The starting design is a helical minibinder of 79 residues that rests its first and third helices against the putative Smr domain-containing protein from Termititenax.

Target sequence: MLKIKRFDLHPYRPTVDEALVLVEQALLSAKRRGCKAVKIIHGCGKIRAELPEFLRGRYKFCAGDKFELFAEEGRAILTACPELAKDRDFNKYNAGITVVAL

Starting design: MTLQELRKSLLKLFLSLSKIAKSRDEKERRDFARAYRQFRRALRIFYKGAEKGGIFAEAEQLREIFDDFYDNIREELQL

Here is the predicted structure of the unmutated complex.
């Protein structure tokens, strides 16, 4: 079954280090389960600032404020997972999320 | 122990398990199975409390991640 998994970090109030470990394992878990993408909800603080470097070279990803057709990152993530065009955060410029293609 | 305190304890155990799982030291890897059983017990208590406290979805989210983590490592350790 194709699906876009939502992973919200806020309930855990993680440190940045905790958040990156949780994200790593959430992505591996979603990939094992056959998900096509993960929408990570992290807020607009230090986790947002650190997450791109952690993801770079490992996964194709798109910051929530680039999740649109007029940004190269948005076009690339939609090419990888077209189902994301129906996501409620598409074109919403939600800087508190990051979309990761699996 | 409050539900929030139990959550923090679970995250600390998870971080420790993640470090042990990445270790190439076989002694540390043998300690993993014991530590994971303790973690599974704590998670079960958290899940039970979360049902009562209304944070069931958060507990289930972590449970799936941790179960998949264990299955991956068990295959690697050939347990």
């Amino acid at each position: 079954m194709l699906k876009i998994k939502r992973f919200d970090l806020h309930p855990y109030r993680p440190t940045v280090d905790e958040a990156l470990v949780l994200v790593e394992q959430a992505l591996l878990s979603a990939k094992r389960r056959g998900c096509k993408a993960v929408k990570i909800i992290h807020g607009c603080g230090k986790i947002r600032a650190e997450l791109p470097e952690f993801l770079r070279g490992r996964y194709k990803f798109c910051a929530g404020d680039k999740f649109e057709l007029f940004a190269e990152e948005g076009r690339a993530i939609l090419t990888a997972c077209p189902e994301l065009a129906k996501d409620r955060d598409f074109n919403k410029y939600n800087a508190g999320i990051t979309v990761v293609a699996l | 122990m409050t539900l929030q305190e139990l959550r923090k304890s679970l995250l600390k155990l998870f971080l420790s398990l993640s470090k042990i799982a990445k270790s190439r030291d076989e002694k540390e890897r043998r300690d993993f199975a014991r530590a994971y059983r303790q973690f599974r017990r704590a998670l079960r208590i958290f899940y039970k409390g979360a049902e009562k406290g209304g944070i069931f979805a958060e507990a289930e989210q972590l449970r799936e991640i941790f179960d998949d983590f264990y299955d991956n490592i068990r295959e690697e350790l050939q347990l």

All structures and binding outcomes described here are computed, and none has been measured.

On the binder's first helix, L11, F14 and L15 cover a hydrophobic patch formed by target V21 and L22, and binder K22 forms a salt bridge with target E24. The third helix runs from target P11 and Y12, past F7, Q25 and A26, to R32 and R33, where it presents acidic side chains. Each candidate is made from the current lead and compared with it, beginning with this design.

The first candidate carries L62K, replacing a third-helix leucine that lies against target Y12. The mutation is expected to reduce affinity and is dropped. The variant has no reliable modelled placement, so the lysine's contacts are unknown. A likely cost is putting a charged group, which prefers water, where a hydrophobic side chain covered an aromatic ring.

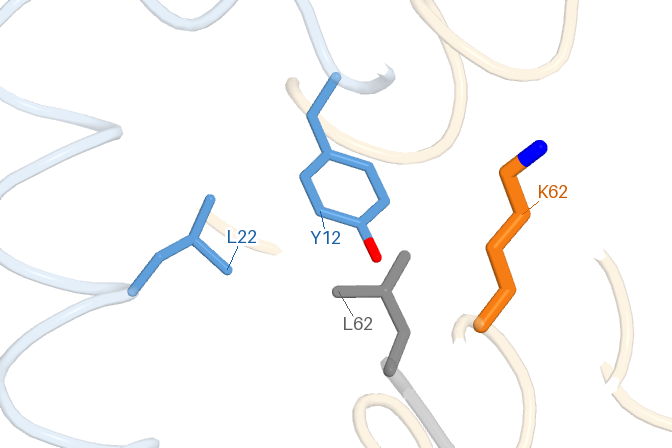
L62K laid onto the earlier design's pose near target Y12 and L22, with the old side chain in gray, the new one in orange and target residues in blue. Only one of the repeated predictions is pictured each time, with dashes for its possible hydrogen bonds; only those that persist from model to model count as bonds in the text.

I65Y/F69T changes two positions a turn apart on the third helix. Binder I65 sits against target F7, Q25 and A26, and binder F69 lies over target Q25. This candidate is a poorer predicted binder, and the lead stands. Its position on the target is uncertain. Tyrosine may bring a hydroxyl into a largely nonpolar site, and threonine offers less surface and favors a helix less than phenylalanine does, but the two effects cannot be separated.

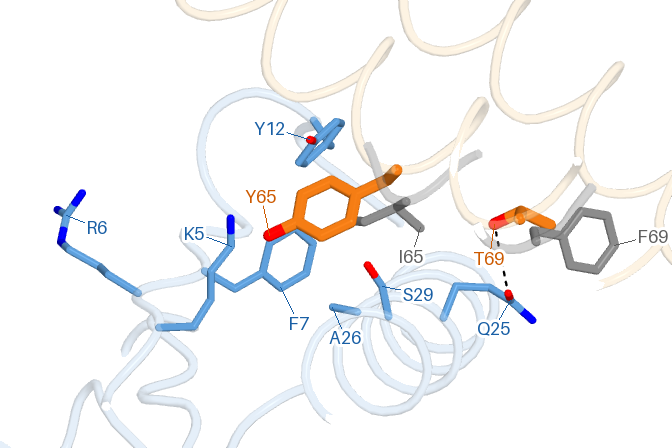
I65Y/F69T with target K5, R6, F7, Y12, Q25, A26 and S29.

On the first helix, L15R replaces a leucine that touches target V21. It is predicted to diminish binding and is not kept. No dependable complex emerges to show where the arginine goes. Although the target has acidic residues nearby, a long, charged side chain probably makes a poor cover for the valine.

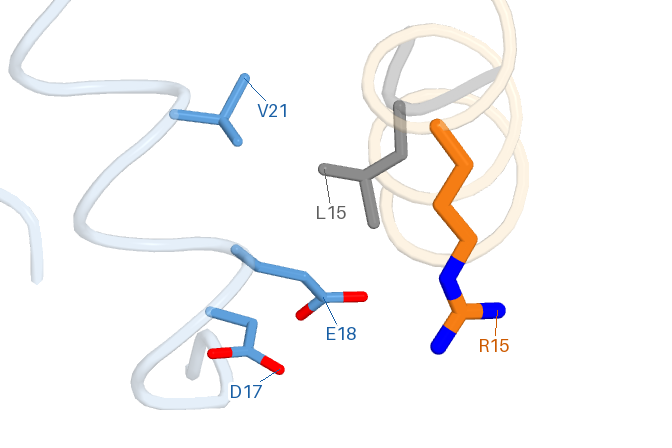
L15R laid onto the earlier design's pose beside target D17, E18 and V21.

F14L/L15A/D68P involves both contact helices. Binder F14 touches target V21, L22 and Q25, and binder L15 shares V21. Binder D68 hydrogen-bonds to target S29, leans on R32 and forms a salt bridge with R33. The combination is expected to reduce affinity and is set aside. The model cannot place it with confidence. Smaller side chains could leave the hydrophobic patch exposed, while proline removes a charge and tends to disrupt a helix, so any of the three may contribute.

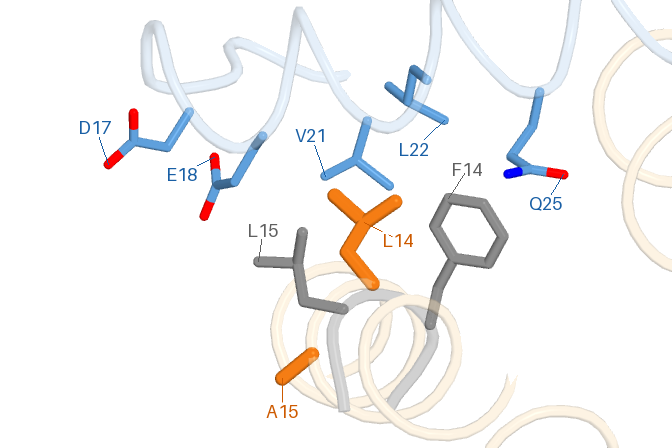
F14L and L15A with target D17, E18, V21, L22 and Q25.

I65V/D68S alters the isoleucine that meets target F7, Q25 and A26, along with the aspartate that meets target S29, R32 and R33. The result is a poorer predicted binder, leaving the starting design as the current lead. The new contacts cannot be read reliably. Valine is one carbon smaller and may fill the site less well, and serine can form a hydrogen bond but cannot replace a salt bridge.

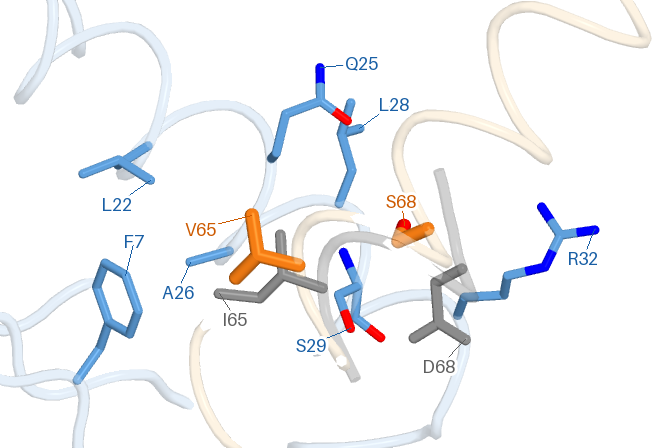
I65V/D68S among target F7, L22, Q25, A26, S29 and R32.

L15V exchanges the binder leucine on target V21 for a shorter, branched side chain. This mutation is expected to enhance affinity, and the candidate becomes the current lead. V15 keeps the contact with target V21 and also touches target E18. Taken with L15R, this suggests that a compact hydrophobic residue suits the position. Alanine appeared only alongside other mutations, so it does not establish how small the residue can be.

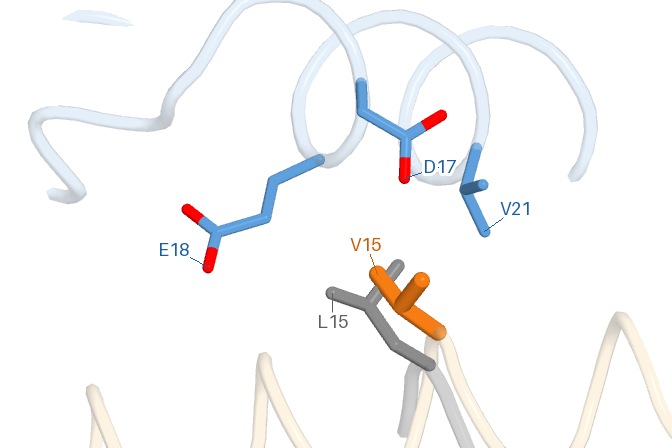
L15V beside target D17, E18 and V21.

L62M/I65F/D71E lies entirely on the third helix. Binder L62 touches target Y12, binder I65 meets target F7, Q25 and A26, and binder D71 only grazes target R32. Together the mutations are predicted to boost binding, and all three are carried forward.

M62 reaches target P11 as well as Y12. F65 keeps the isoleucine's partners and adds target Y12 and L22, while E71 makes no lasting contact. Elsewhere, binder R7, L11 and F66 gain contacts with target R13, P14 and Y12, respectively. In exchange, hydrogen bonds from binder K8 to the target R13 backbone and from the binder E58 backbone to target Y12 disappear, and binder Q61 leaves target F7. The gain plausibly comes from fuller hydrophobic packing, with the F65 ring spanning the target's strand, loop and helix, although no single mutation can be credited.

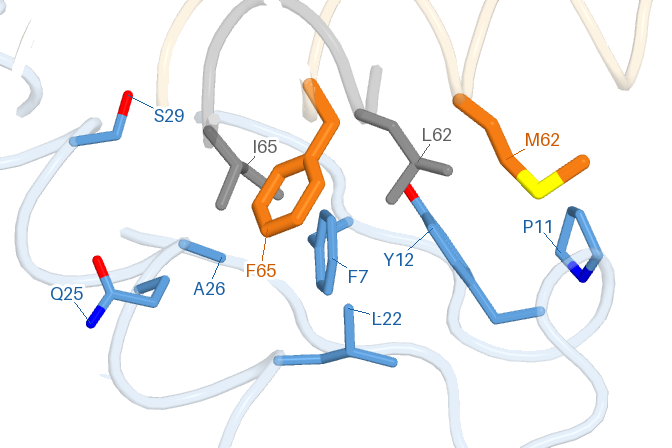
I65F and L62M with target F7, P11, Y12, L22, Q25 and A26.

In S18F/E26P/A59Y, binder S18 lightly brushes target V21 and Q25, while binder E26 and A59 have no regular partner on the target. This candidate is a better predicted binder and takes over as the current lead. F18 lies against target V21, E24 and Q25, whereas P26 stays out of the interface and Y59 just skims target P11. The contacts point to F18, whose ring can cover the valine and the nonpolar stems of its polar neighbors, but the other two mutations may also matter.

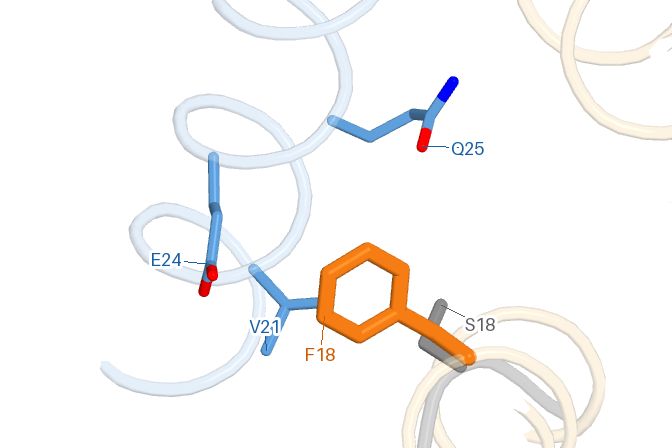
S18F facing target V21, E24 and Q25.

R7I/E58Q/D68H replaces three charged binder residues. In the current lead, R7 hydrogen-bonds to the backbone of target Y12 and lies along Y12 and R13. E58 has a glancing contact with target P11, and D68 bonds to target S29 and pairs with R33. The set is expected to reduce affinity sharply and is discarded. No trustworthy bound arrangement is found. Isoleucine cannot make arginine's side-chain hydrogen bond, and histidine offers no negative charge to the target's arginines, so polar anchors may be lost at both ends of the site.

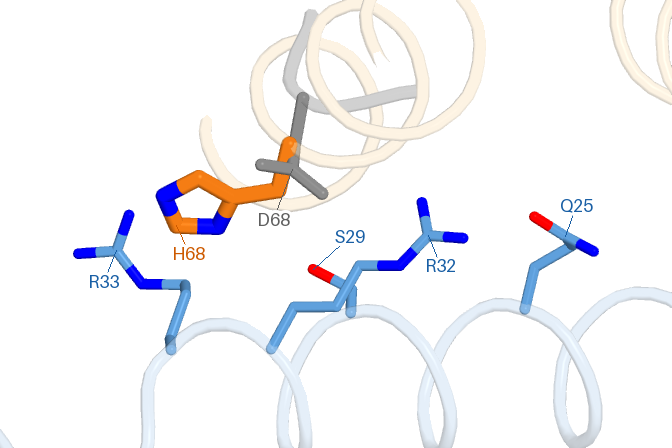
D68H near target Q25, S29, R32 and R33.

Next comes K12R/F18L/M62I. Binder K12 barely reaches target E18, binder F18 covers target V21, E24 and Q25, and binder M62 touches target P11 and Y12. This is a much poorer predicted binder, so the lead is unchanged. L18 retains only target Q25, and neighboring binder V15 loses both target E18 and V21. R12 has no stable contact, I62 keeps the methionine's partners, and binder Q61 gains a hydrogen bond to the backbone of target D8. The losses cluster around target V21, which suggests that the ring at binder position 18 helps seat this part of the first helix.

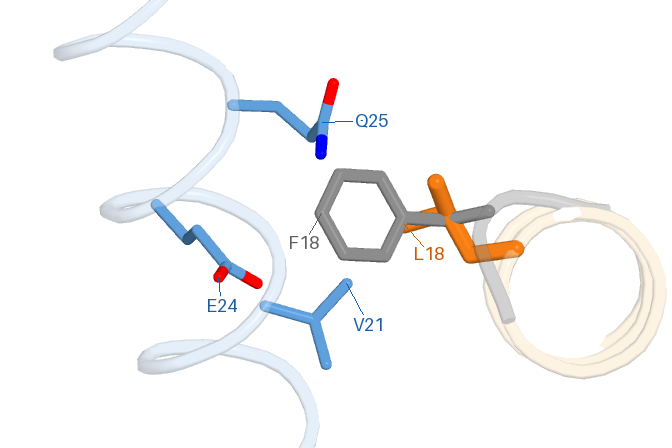
F18L with target V21, E24 and Q25.

F69N/E76S changes the binder phenylalanine over target Q25 and a glutamate at the fringe of target R32. The pair is predicted to diminish binding greatly and is not adopted. N69 still touches target Q25, S76 makes no persistent contact, and binder N72 comes away from target R32. These modest shifts do not fully explain so large a change. Lost nonpolar surface at position 69 and less negative charge near the target's arginines are both possible causes.

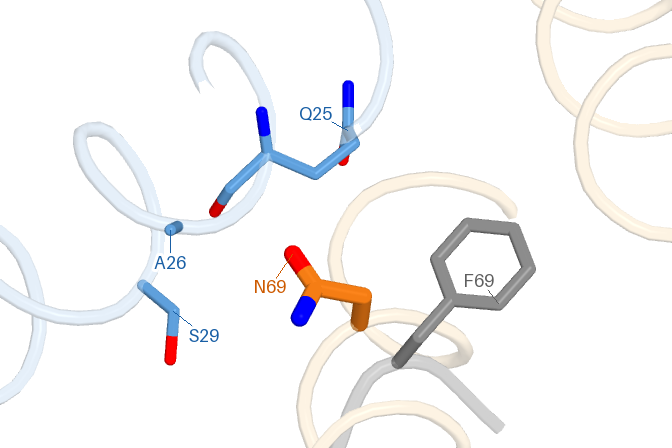
F69N beside target Q25, A26 and S29.

A50L/N72Y pairs a second-helix alanine outside the interface with a third-helix asparagine that rests on target R32. The candidate is expected to enhance affinity, and both mutations join the current lead. Y72 also rests on target R32, and L50 remains clear of the target. Binder K22 now lies against target E24, while binder L11 loses a contact with target Y12. An aromatic ring gives arginine a broad face and a possible cation–π interaction, which may explain the gain, though an indirect effect of L50 cannot be excluded.

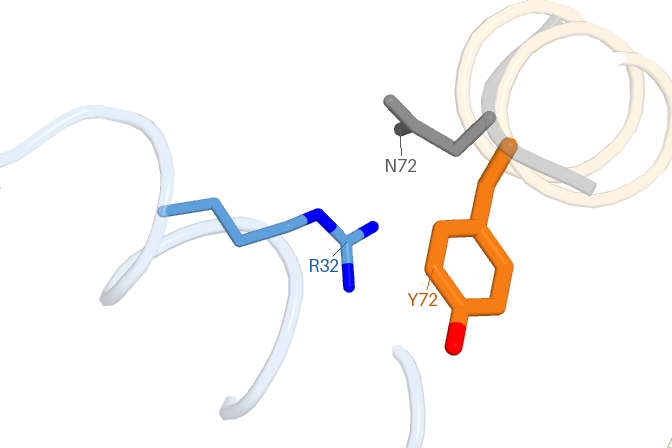
N72Y next to target R32.

In G49A/F66H/F69A, binder G49 has no steady partner on the target, F66 touches target Y12, and F69 covers target Q25. Predicted binding is greatly diminished, and the lead stays. H66 only skims target Y12, while A69 still reaches Q25. Binder F65 also loses target Y12, binder K22 no longer lies against target E24, and binder R7 comes close to the like-charged target R13. New contacts from binder L11 to target Y12 and from binder Y72 to target L28 apparently do not compensate. Replacing both phenylalanines probably loosens the packing of the third helix against the target.

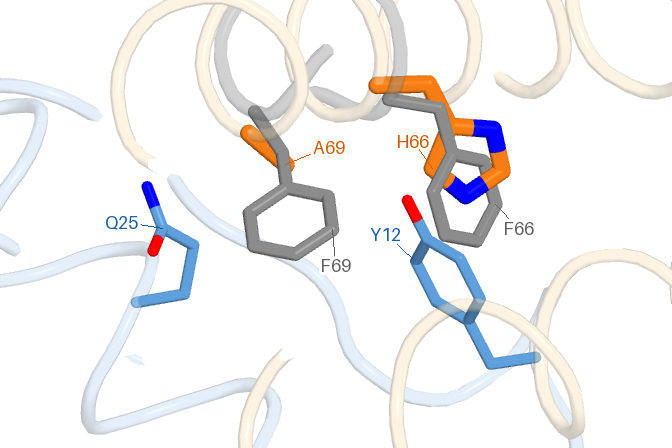
F69A and F66H with target Y12 and Q25.

F66H/F69A makes the same replacements of the rings on target Y12 and Q25 while keeping binder G49. It is a far poorer predicted binder than the current lead and is dropped. This time the complex is too uncertain for contacts to be assigned. G49A is evidently not needed for the large loss, since the two third-helix mutations produce one on their own.

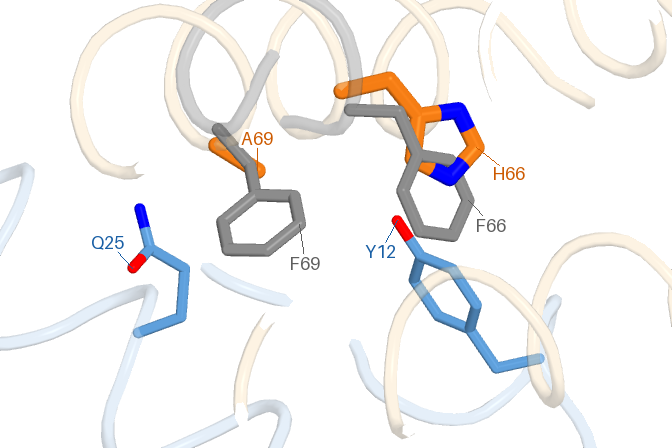
F66H/F69A beside target Y12 and Q25.

F18Y/F66L/D68Y acts on three parts of the interface. Binder F18 covers target V21, E24 and Q25, and binder F66 touches target Y12. Binder D68 hydrogen-bonds to target S29 and now forms salt bridges with both R32 and R33. The mutations are expected to reduce affinity by a wide margin, and none is retained. The variant finds no convincing placement. Exchanging a small acid for a bulky, neutral ring is a plausible cause, but the added hydroxyl at position 18 and the lost ring at 66 could contribute too.

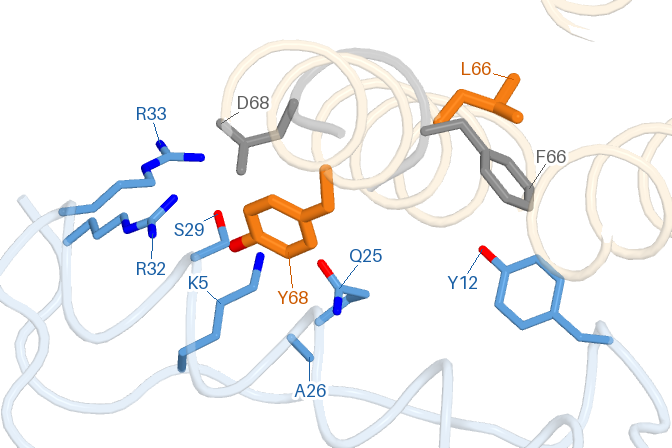
D68Y and F66L with target K5, Y12, Q25, S29, R32 and R33.

F69A/Q78G removes the binder ring over target Q25 and changes a loop glutamine that has no sustained target contact. The candidate is a poorer predicted binder and does not replace the lead. A69 still touches target Q25, and binder Y72 picks up target Q25 and L28. Binder D68 trades its hydrogen bond to target S29 for simple contact, and binder K22 stops resting against target E24. The F69 ring may help hold its neighbors in position. The loss is smaller than with F66H/F69A, which suggests that F66 makes its own contribution, provided Q78G has little effect.

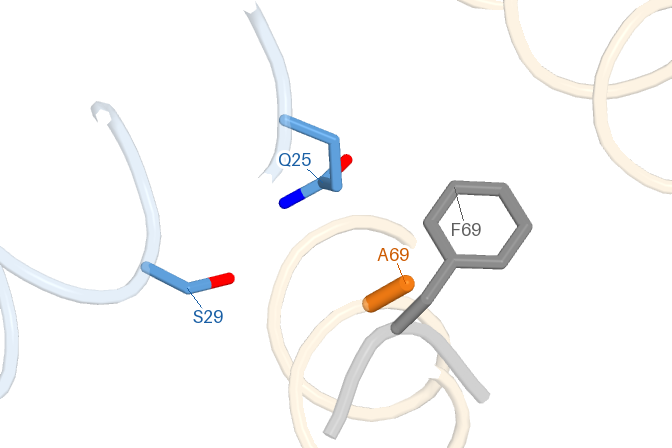
F69A near target Q25 and S29.

The best design overall is the lead established by A50L/N72Y, which carries L15V/S18F/E26P/A50L/A59Y/L62M/I65F/D71E/N72Y relative to the start. It is a far better predicted binder than the starting design, and its interface is modelled with confidence.

Final design: MTLQELRKSLLKLFVSLFKIAKSRDPKERRDFARAYRQFRRALRIFYKGLEKGGIFAEYEQMREFFDDFYEYIREELQL

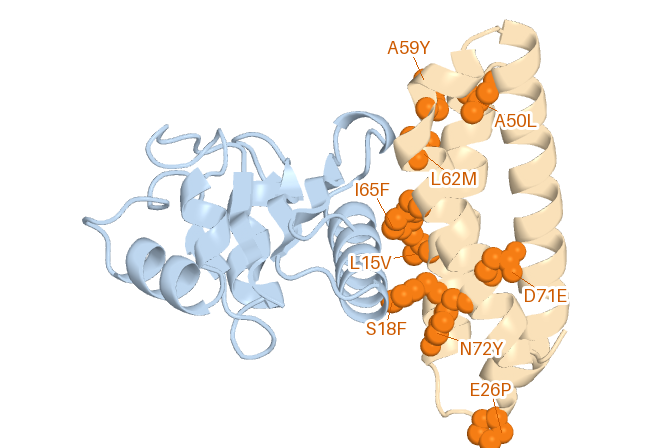
The whole final complex, with the target in pale blue, the binder in pale orange and side chains that differ from the start as orange spheres.

Against this target, the predictions favor a broad hydrophobic and aromatic face with complementary charges at its edges. On the binder's first helix, that means L11 and F14 over target L22, with a compact valine at 15 and a phenylalanine at 18 over target V21. On the third helix, it means methionine at 62 and phenylalanines at 65 and 66 around target Y12, with F65 also reaching target F7 and L22. Aromatic rings at binder positions 69 and 72 extend that face over target Q25 and R32. Around the rim, the favored design keeps binder R7 bonded to the target's loop backbone, binder K22 paired with target E24, and acids at binder positions 64 and 68 facing the basic cluster of target K5, R32 and R33.

The predictions disfavor long, positively charged side chains at binder positions 15 and 62, and combinations that shrink the rings at 14, 18, 66 or 69, make them more polar, or remove the acid at 68. Only positions 15 and 62 were examined with single mutations, so the other preferences are inferred from grouped changes and their modelled contacts.